Mutations in a minibinder against a short chain dehydrogenase

The target is a short chain dehydrogenase from Gammaproteobacteria: MQKTVLVTGCSSGIGLESALDLTRQGFRVLAACRKAEDVARMQDLGLTGILLDLDDPQSVERAAAEVIALTDNRLYGLFNNAGYGVYGPLNTISRQQMEQQFSANFFGAHQLTMLLLPAMTPHGEGRIVMTSSVMGLIASPGRGAYAASKYALEAWSDALRMELRHSGIQVSLIEPGPIRTRFTDNVNQTQKR

The starting minibinder is: MSLEEFLEEVRREYGPDDEIVIRVEKDGDNYKVRISAKRSASPSTVKKVFVIIIAFVLSSNLN

Backbone model:
Amino acid sequence: MQKTVLVTGCSSGIGLESALDLTRQGFRVLAACRKAEDVARMQDLGLTGILLDLDDPQSVERAAAEVIALTDNRLYGLFNNAGYGVYGPLNTISRQQMEQQFSANFFGAHQLTMLLLPAMTPHGEGRIVMTSSVMGLIASPGRGAYAASKYALEAWSDALRMELRHSGIQVSLIEPGPIRTRFTDNVNQTQKR
Amino acid sequence: MSLEEFLEEVRREYGPDDEIVIRVEKDGDNYKVRISAKRSASPSTVKKVFVIIIAFVLSSNLN
């Protein structure tokens, strides 16, 4: 049976390239995009487009229902890739901007994942992948709001991993970032030993 | 694919450690994968590495 994967944030970048690569590897890919024109473009690329705005709880509900229907309640993989950064010194970040930062990066991803878990857990195998960041592990000036949302995602992912331990669903994180001094030093020290 | 085979494939395709650094931490069947790069590294190469890692994580079972 062909395995189906939902990828969020597919209009460009890592989401799009991942969706195309997974299709070449034999997965059925549902490619979620915020805009209707991008959904249509996914169809032209041989993907199944899903309209999804993680900032809109009703859009998340409709997208999850569509995914469940399209997969006959059997989803193998979920790649929570969509997100954005709100940047600036914290004393310039309003409550509304902080809520915005958490909207797609955390609340939307949580809602979507919880709505889709019933389509994943009954089948004894599955994969959830979260795009986090090295900013979920360390913080820096000007990136405090973004880092806060990714720190939250790190804790959430760890908790979900432990809760799903016996389900056959694996939860993994990808932590991109150019933290060359700390990250490079750790690898160099390991390699020299 | 094993972790060793995965790392060998990445190194074969994307060159030496000094431009792109990948750290893979395993906890049971789960991965935390960090990717960093020197300023000289091509953004398109970093993206390709990221895509390969996502595919590996979605398809692999290292237990």
């Amino acid at each position: 049976m062909q395995k189906t994967v939902l990828v969020t944030g597919c209009s460009s970048g890592i989401g799009l390239e991942s969706a195309l690569d997974l299709t070449r590897q034999g997965f059925r890919v549902l490619a979620a995009c915020r805009k209707a024109e991008d959904v249509a473009r996914m169809q032209d690329l041989g993907l199944t487009g899903i309209l999804l705005d993680l900032d809109d709880p009703q859009s998340v509900e409709r997208a999850a229902a569509e995914v469940i229907a399209l997969t006959d309640n059997r989803l193998y993989g979920l790649f929570n890739n969509a997100g954005y950064g709100v940047y600036g010194p914290l004393n310039t970040i309003s409550r509304q901007q902080m809520e915005q930062q958490f909207s797609a990066n955390f609340f939307g991803a949580h809602q979507l994942t919880m709505l889709l878990l019933p389509a994943m857990t009954p089948h004894g195998e599955g994969r959830i992948v979260m795009t986090s960041s090295v900013m979920g592990l360390i913080a820096s000036p000007g990136r405090g709001a973004y880092a806060a949302s990714k720190y939250a995602l790190e804790a959430w992912s760890d908790a979900l991993r432990m809760e799903l331990r016996h389900s056959g669903i694996q939860v993994s994180l990808i932590e991109p970032g150019p933290i060359r001094t700390r990250f490079t030093d750790n690898v160099n020290q390991t390699q020299k030993r | 694919m094993s972790l060793e085979e995965f790392l060998e494939e990445v190194r074969r395709e994307y060159g030496p450690d000094d431009e792109i650094v990948i750290r893979v931490e395993k906890d049971g069947d789960n991965y935390k994968v960090r990717i960093s790069a020197k300023r000289s590294a091509s953004p398109s190469t970093v993206k390709k590495v990221f895509v390969i890692i996502i595919a590996f994580v979605l398809s692999s079972n290292l237990n």

All structures and binding outcomes here are predicted, and none is measured.

The first candidate mutates the starting binder, the initial parent: Asn30 to Val, Lys32 to Glu and Ile53 to Lys. On the second strand, Asn30 hydrogen-bonds to target Val171 and Lys32 forms salt bridges with target Glu154 and Asp158. Ile53, on the second helix, grazes target Ile174. Versus the parent, this candidate is predicted to bind far more weakly and is dropped. It cannot be placed reliably, but repulsion between Glu32 and the target's acids may contribute.

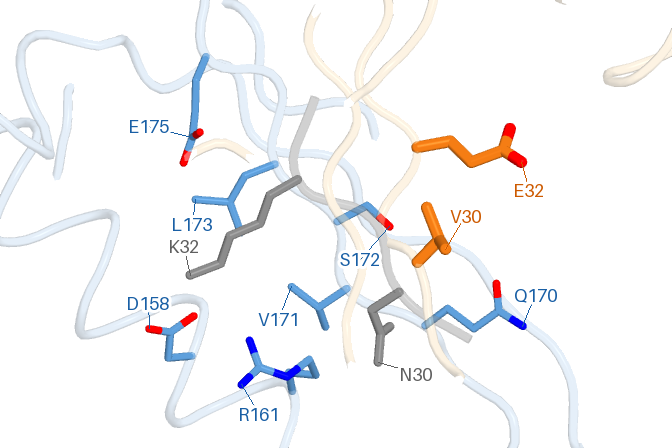
Lys32 to Glu and Asn30 to Val are overlaid on the parent's pose near target Asp158, Arg161 and Val171, with old side chains gray, new ones orange and target residues blue. The close-ups each come from a single predicted structure, whose polar contacts are dashed; some don't hold up in repeat predictions, and the text doesn't count them.

The next mutations are Asp29 to Gly, in a loop touching target Gln170, and Phe50 to Pro, where the helix meets target Ile14, Ile174 and Pro176. Predicted binding is weaker, so the parent stays. Of those three hydrophobic partners, Pro50 keeps only Ile14, while Gly29 scarcely reaches target Gln170. Proline probably leaves the ring's space unfilled and strains the helix.

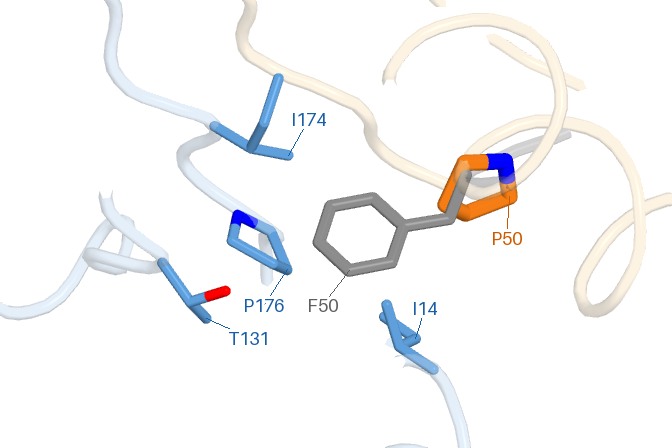
Phe50 to Pro is shown with target Ile14, Ile174 and Pro176.

The third candidate changes Tyr31 to Phe and Lys38 to Arg. Tyr31 bonds through its backbone to target Ser172 and Leu173, and loop residue Lys38 brushes target Arg180. In silico, this looks like a downgrade and is discarded. Phe31 keeps the backbone bonds and Arg38 brushes target Thr181, so the contacts do not explain the loss.

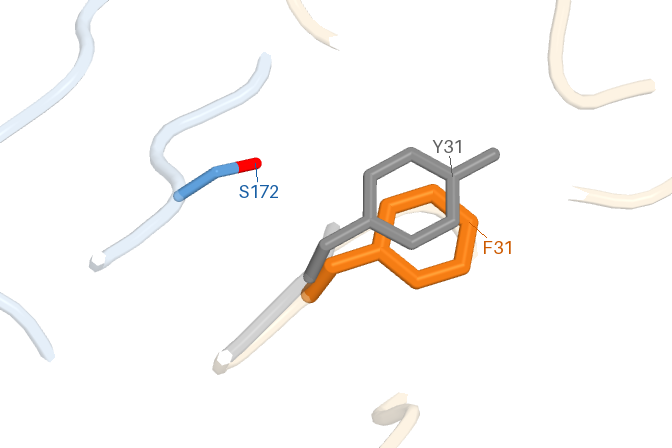
Tyr31 to Phe is shown beside target Ser172.

Three helix mutations follow: Phe50 to Asn, Ile54 to Arg and Leu58 to Val. Phe50 covers the patch around target Ile174, Ile54 meets target Phe79, and Leu58 rests on target Leu22, Arg127 and Val129. If these are introduced, binding is expected to weaken greatly, so none is kept. No dependable pose emerges, plausibly because polar or shorter side chains cover this largely hydrophobic surface poorly.

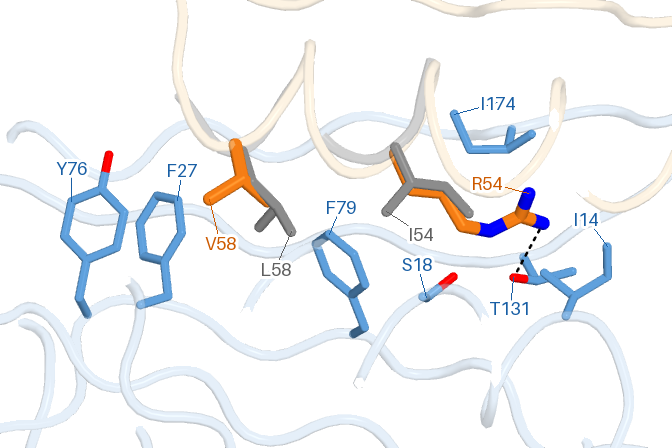
Leu58 to Val and Ile54 to Arg are shown with target Tyr76, Phe79 and Ile174.

The fifth candidate changes Tyr31 to Asp, where the strand pairs with target Leu173, and Ala55 to Thr, where the helix lightly meets target Asp21, Leu22 and Gln25. It is modelled as the weaker binder, and the parent stands. Thr55 gains a hydrogen bond to target Asp21, but Asp31 loses its backbone bonds and binder Val33 loses its bond to target Glu175. Loosened strand pairing seems to outweigh the gain.

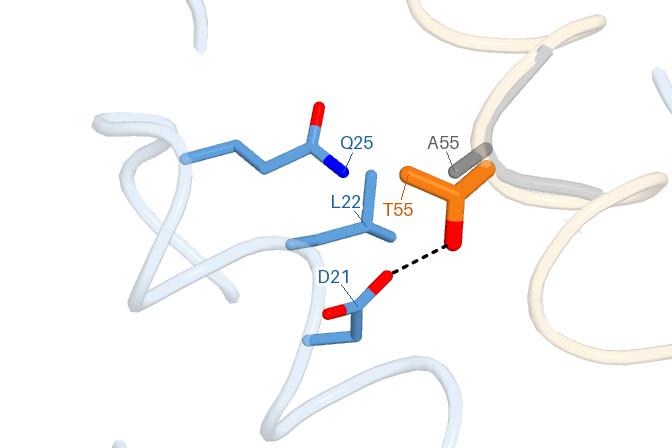
Ala55 to Thr is shown with target Asp21, Leu22 and Gln25.

Next come Val21 to Ile, Ala37 to Leu and Ile54 to Gln. Val21, on the first strand, has no steady target partner, Ala37 grazes target Pro178 and Arg180, and Ile54 contacts target Phe79. Computed binding is far weaker, and the set is dropped. The pose is uncertain, though an amide at position 54 likely suits its hydrophobic surroundings poorly.

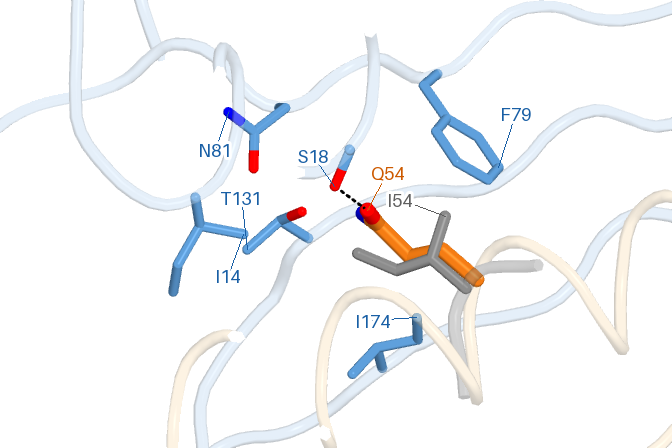
Ile54 to Gln is shown with target Phe79, Thr131 and Ile174.

The seventh candidate pairs Val21 to Leu, which starts without a steady contact, with Ser59 to Pro, where the helix ends beside target Phe27 and Tyr76. In silico, it looks like a large downgrade, leaving the parent in place. There is no reliable complex to inspect, but proline lacks a backbone hydrogen-bond donor and may distort the helix's last turn.

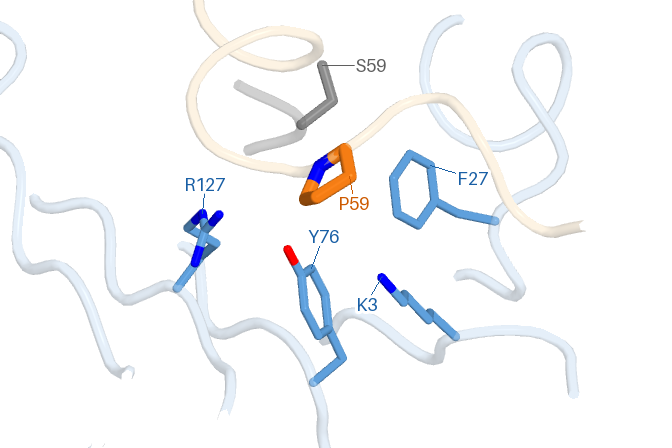
Ser59 to Pro is shown with target Phe27, Tyr76 and Arg127.

The eighth changes Tyr31 to Trp, Ile35 to His and Arg39 to Trp. Tyr31 and Ile35 pair with the target backbone at Leu173 and Gly177, and loop residue Arg39 skims target Arg180. With these mutations, binding is expected to weaken sharply, and none is retained. No trustworthy pose results. The bulky rings may hinder strand pairing.

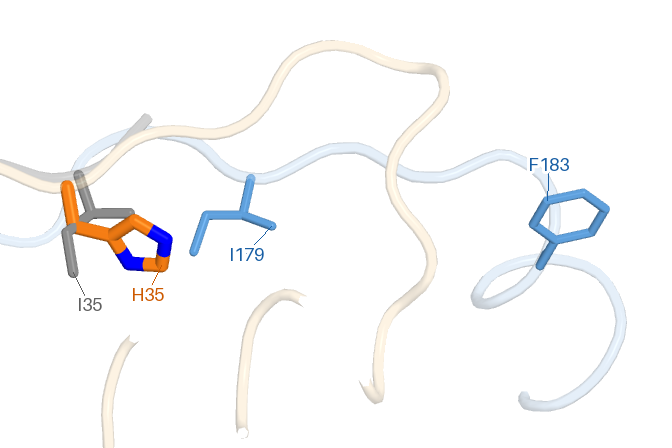
Ile35 to His is shown with target Ile179 and Phe183.

The ninth combines Asp29 to Gly, Arg34 to Glu and Val57 to Leu. Asp29 touches target Gln170, strand residue Arg34 forms a salt bridge with target Glu175, and helix residue Val57 just reaches target Arg127, Val129, Ser172 and Ile174. This candidate is predicted to be the stronger binder and becomes the parent. Leu57 settles against target Val129 and Ser172, Glu34 trades the salt bridge for contact with target Val134, and Gly29 makes only light contact. The longer leucine plausibly fills a gap, although its effect is not isolated.

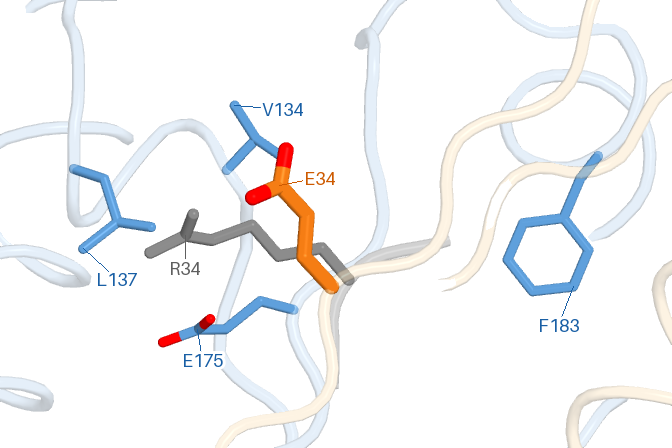
Arg34 to Glu is shown with target Val134, Leu137 and Glu175.

Two loop mutations follow, Ser40 to Pro and Leu62 to Pro. Ser40 has no steady partner, and Leu62 grazes target Lys3 and Arg127. Predicted binding is stronger, and both are carried forward. Pro40 brushes target Arg180, Pro62 brushes target Arg127 and Gln170, and binder Asn30 gains a hydrogen bond to that glutamine. With so little direct contact, the prolines may act by stiffening their loops.

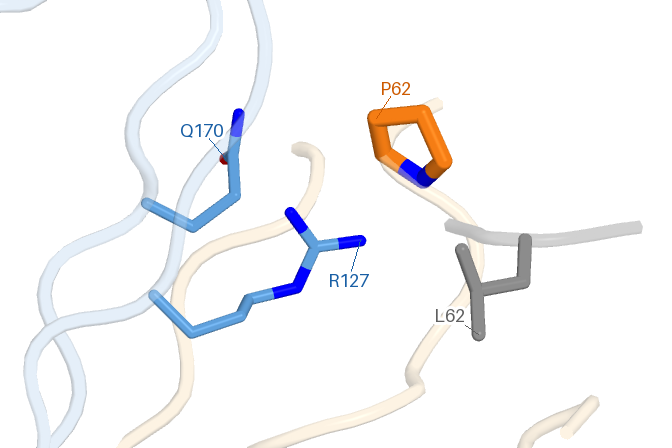
Leu62 to Pro is shown near target Arg127 and Gln170, with the earlier binder overlaid on the new pose.

The eleventh candidate changes Tyr31 to Arg and Leu57 to Lys. Tyr31 pairs with target Leu173, and Leu57 rests on target Val129 and Ser172. In silico, this looks like a large downgrade and is set aside. Its placement is unresolved, but burying a charge at position 57 is a plausible cost.

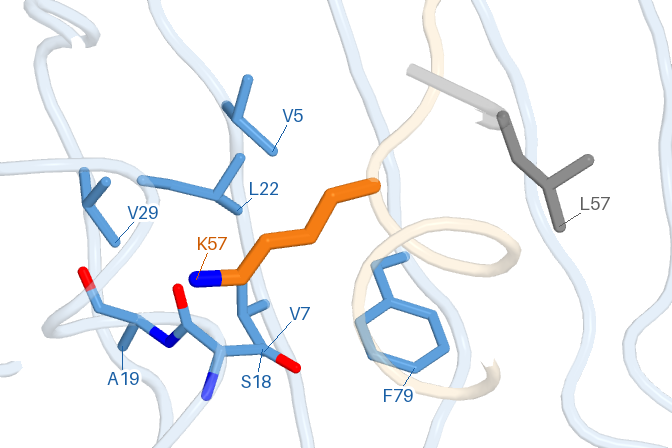
Leu57 to Lys is overlaid on the parent's pose with target Val5, Leu22 and Phe79.

The twelfth changes Ala41 to Pro, in a loop skimming target Arg180 and Thr181, and Ala55 to Val, near target Asp21, Leu22 and Gln25. If both are introduced, binding is expected to weaken, so the parent stays. Pro41 meets target Ile179 and Val55 presses on target Ser18, Asp21 and Leu22, but the binder shifts and its Asp27 loses a salt bridge to target Arg161. Added bulk at position 55 may displace the binder, which would also fit the threonine candidate.

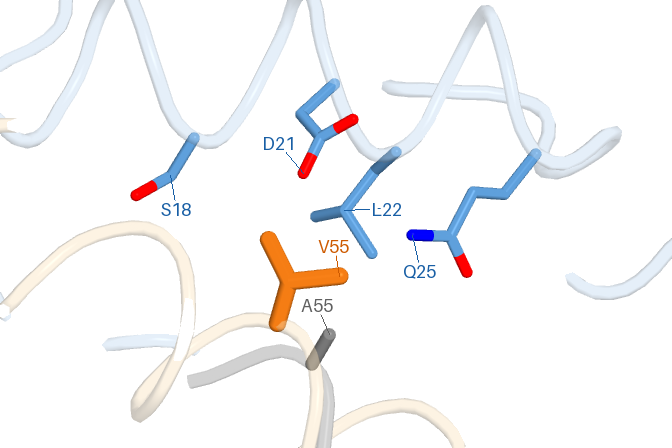
Ala55 to Val is shown with target Ser18, Asp21 and Leu22.

Next are Ile54 to Thr and Ser59 to Ala. Ile54 now contacts target Phe79 and Ile174, while Ser59 grazes target Tyr76 and Arg127. Versus the parent, this is predicted to be the weaker binder and is dropped. Thr54 keeps target Phe79 but loses Ile174, and Ala59 brushes target Phe27. As with arginine and glutamine, reduced hydrophobic contact at position 54 is a likely cause.

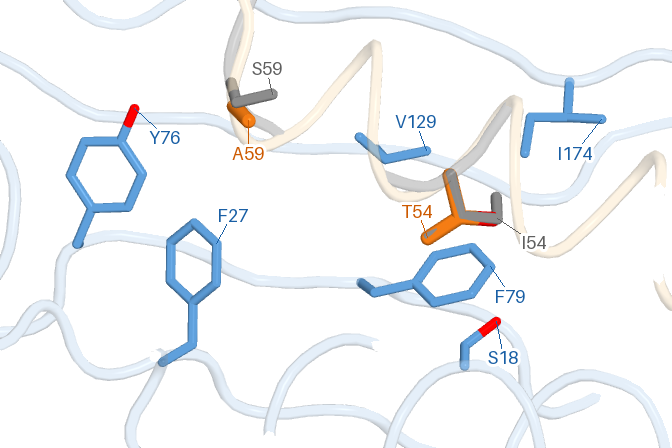
Ile54 to Thr and Ser59 to Ala are shown with target Phe27, Phe79 and Ile174.

The fourteenth candidate pairs Ala41 to Pro with Ser60 to Gln. Ala41 skims target Arg180 and Thr181, and loop residue Ser60 bonds through its backbone to target Arg127. Computed binding is stronger, making this the parent. Gln60 keeps that bond and Pro41 has no steady contact. Elsewhere, binder Val21 reaches target Ile179 and binder Gly29 bonds to target Gln170, suggesting an indirect benefit.

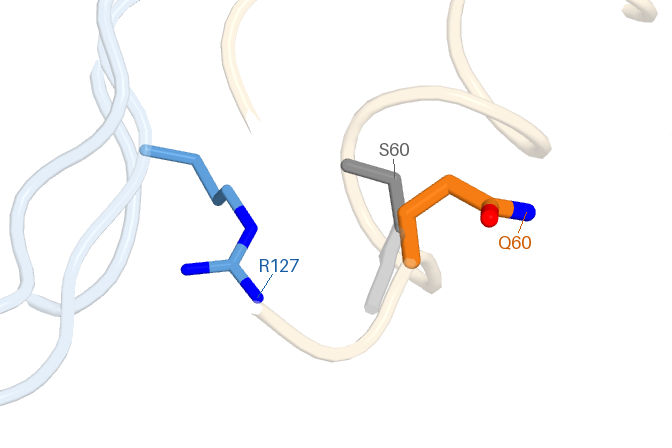
Ser60 to Gln is shown beside target Arg127.

The fifteenth changes Glu25 to Arg, on the first strand without a steady partner, and Asn61 to Met, in a loop grazing target Arg127. In silico, it looks like a large downgrade and is not kept. Arg25 gains a salt bridge with target Glu175, and Met61 still only grazes target Arg127. Binder Val21 and Glu34 lose contact with target Ile179 and Glu175, respectively, which hardly explains so large a drop.

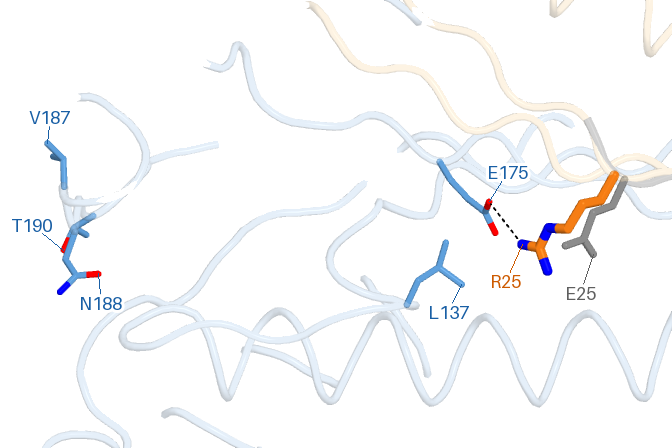
Glu25 to Arg is shown with target Leu137, Glu175 and Val187.

The best design is the fourteenth candidate, with a confidently modelled interface and far better predicted binding than the start. It carries Asp29 to Gly, Arg34 to Glu, Ser40 to Pro, Ala41 to Pro, Val57 to Leu, Ser60 to Gln and Leu62 to Pro: MSLEEFLEEVRREYGPDDEIVIRVEKDGGNYKVEISAKRPPSPSTVKKVFVIIIAFLLSQNPN

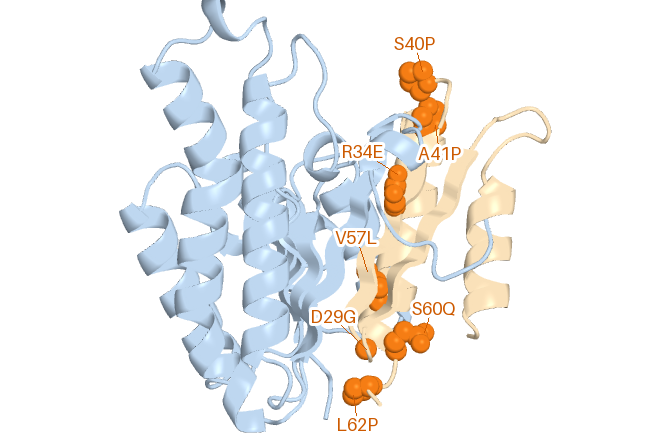
The final complex shows the target in pale blue and the binder in pale orange, with mutated side chains as orange spheres.

The predictions favor a binder whose strand, at positions 31 to 37, pairs with the target backbone from Leu173 to Gly177. Binder Tyr31 is best retained, along with Asn30 for hydrogen bonding, a positive Lys32 facing target Glu154 and Asp158, and a negative Asp27 facing target Arg161. They also favor a hydrophobic helix face, with Phe50, Ile54, Leu57 and Leu58 covering target Ile14, Leu22, Phe79, Val129 and Ile174, and a small residue at position 55. Proline suits loop positions 40 and 62, and position 41 in one of two combinations. Because mutations always come in groups, these preferences are inferences. The predictions disfavor polar or charged residues on the hydrophobic face, proline within that helix, and new contacts gained at the expense of strand pairing.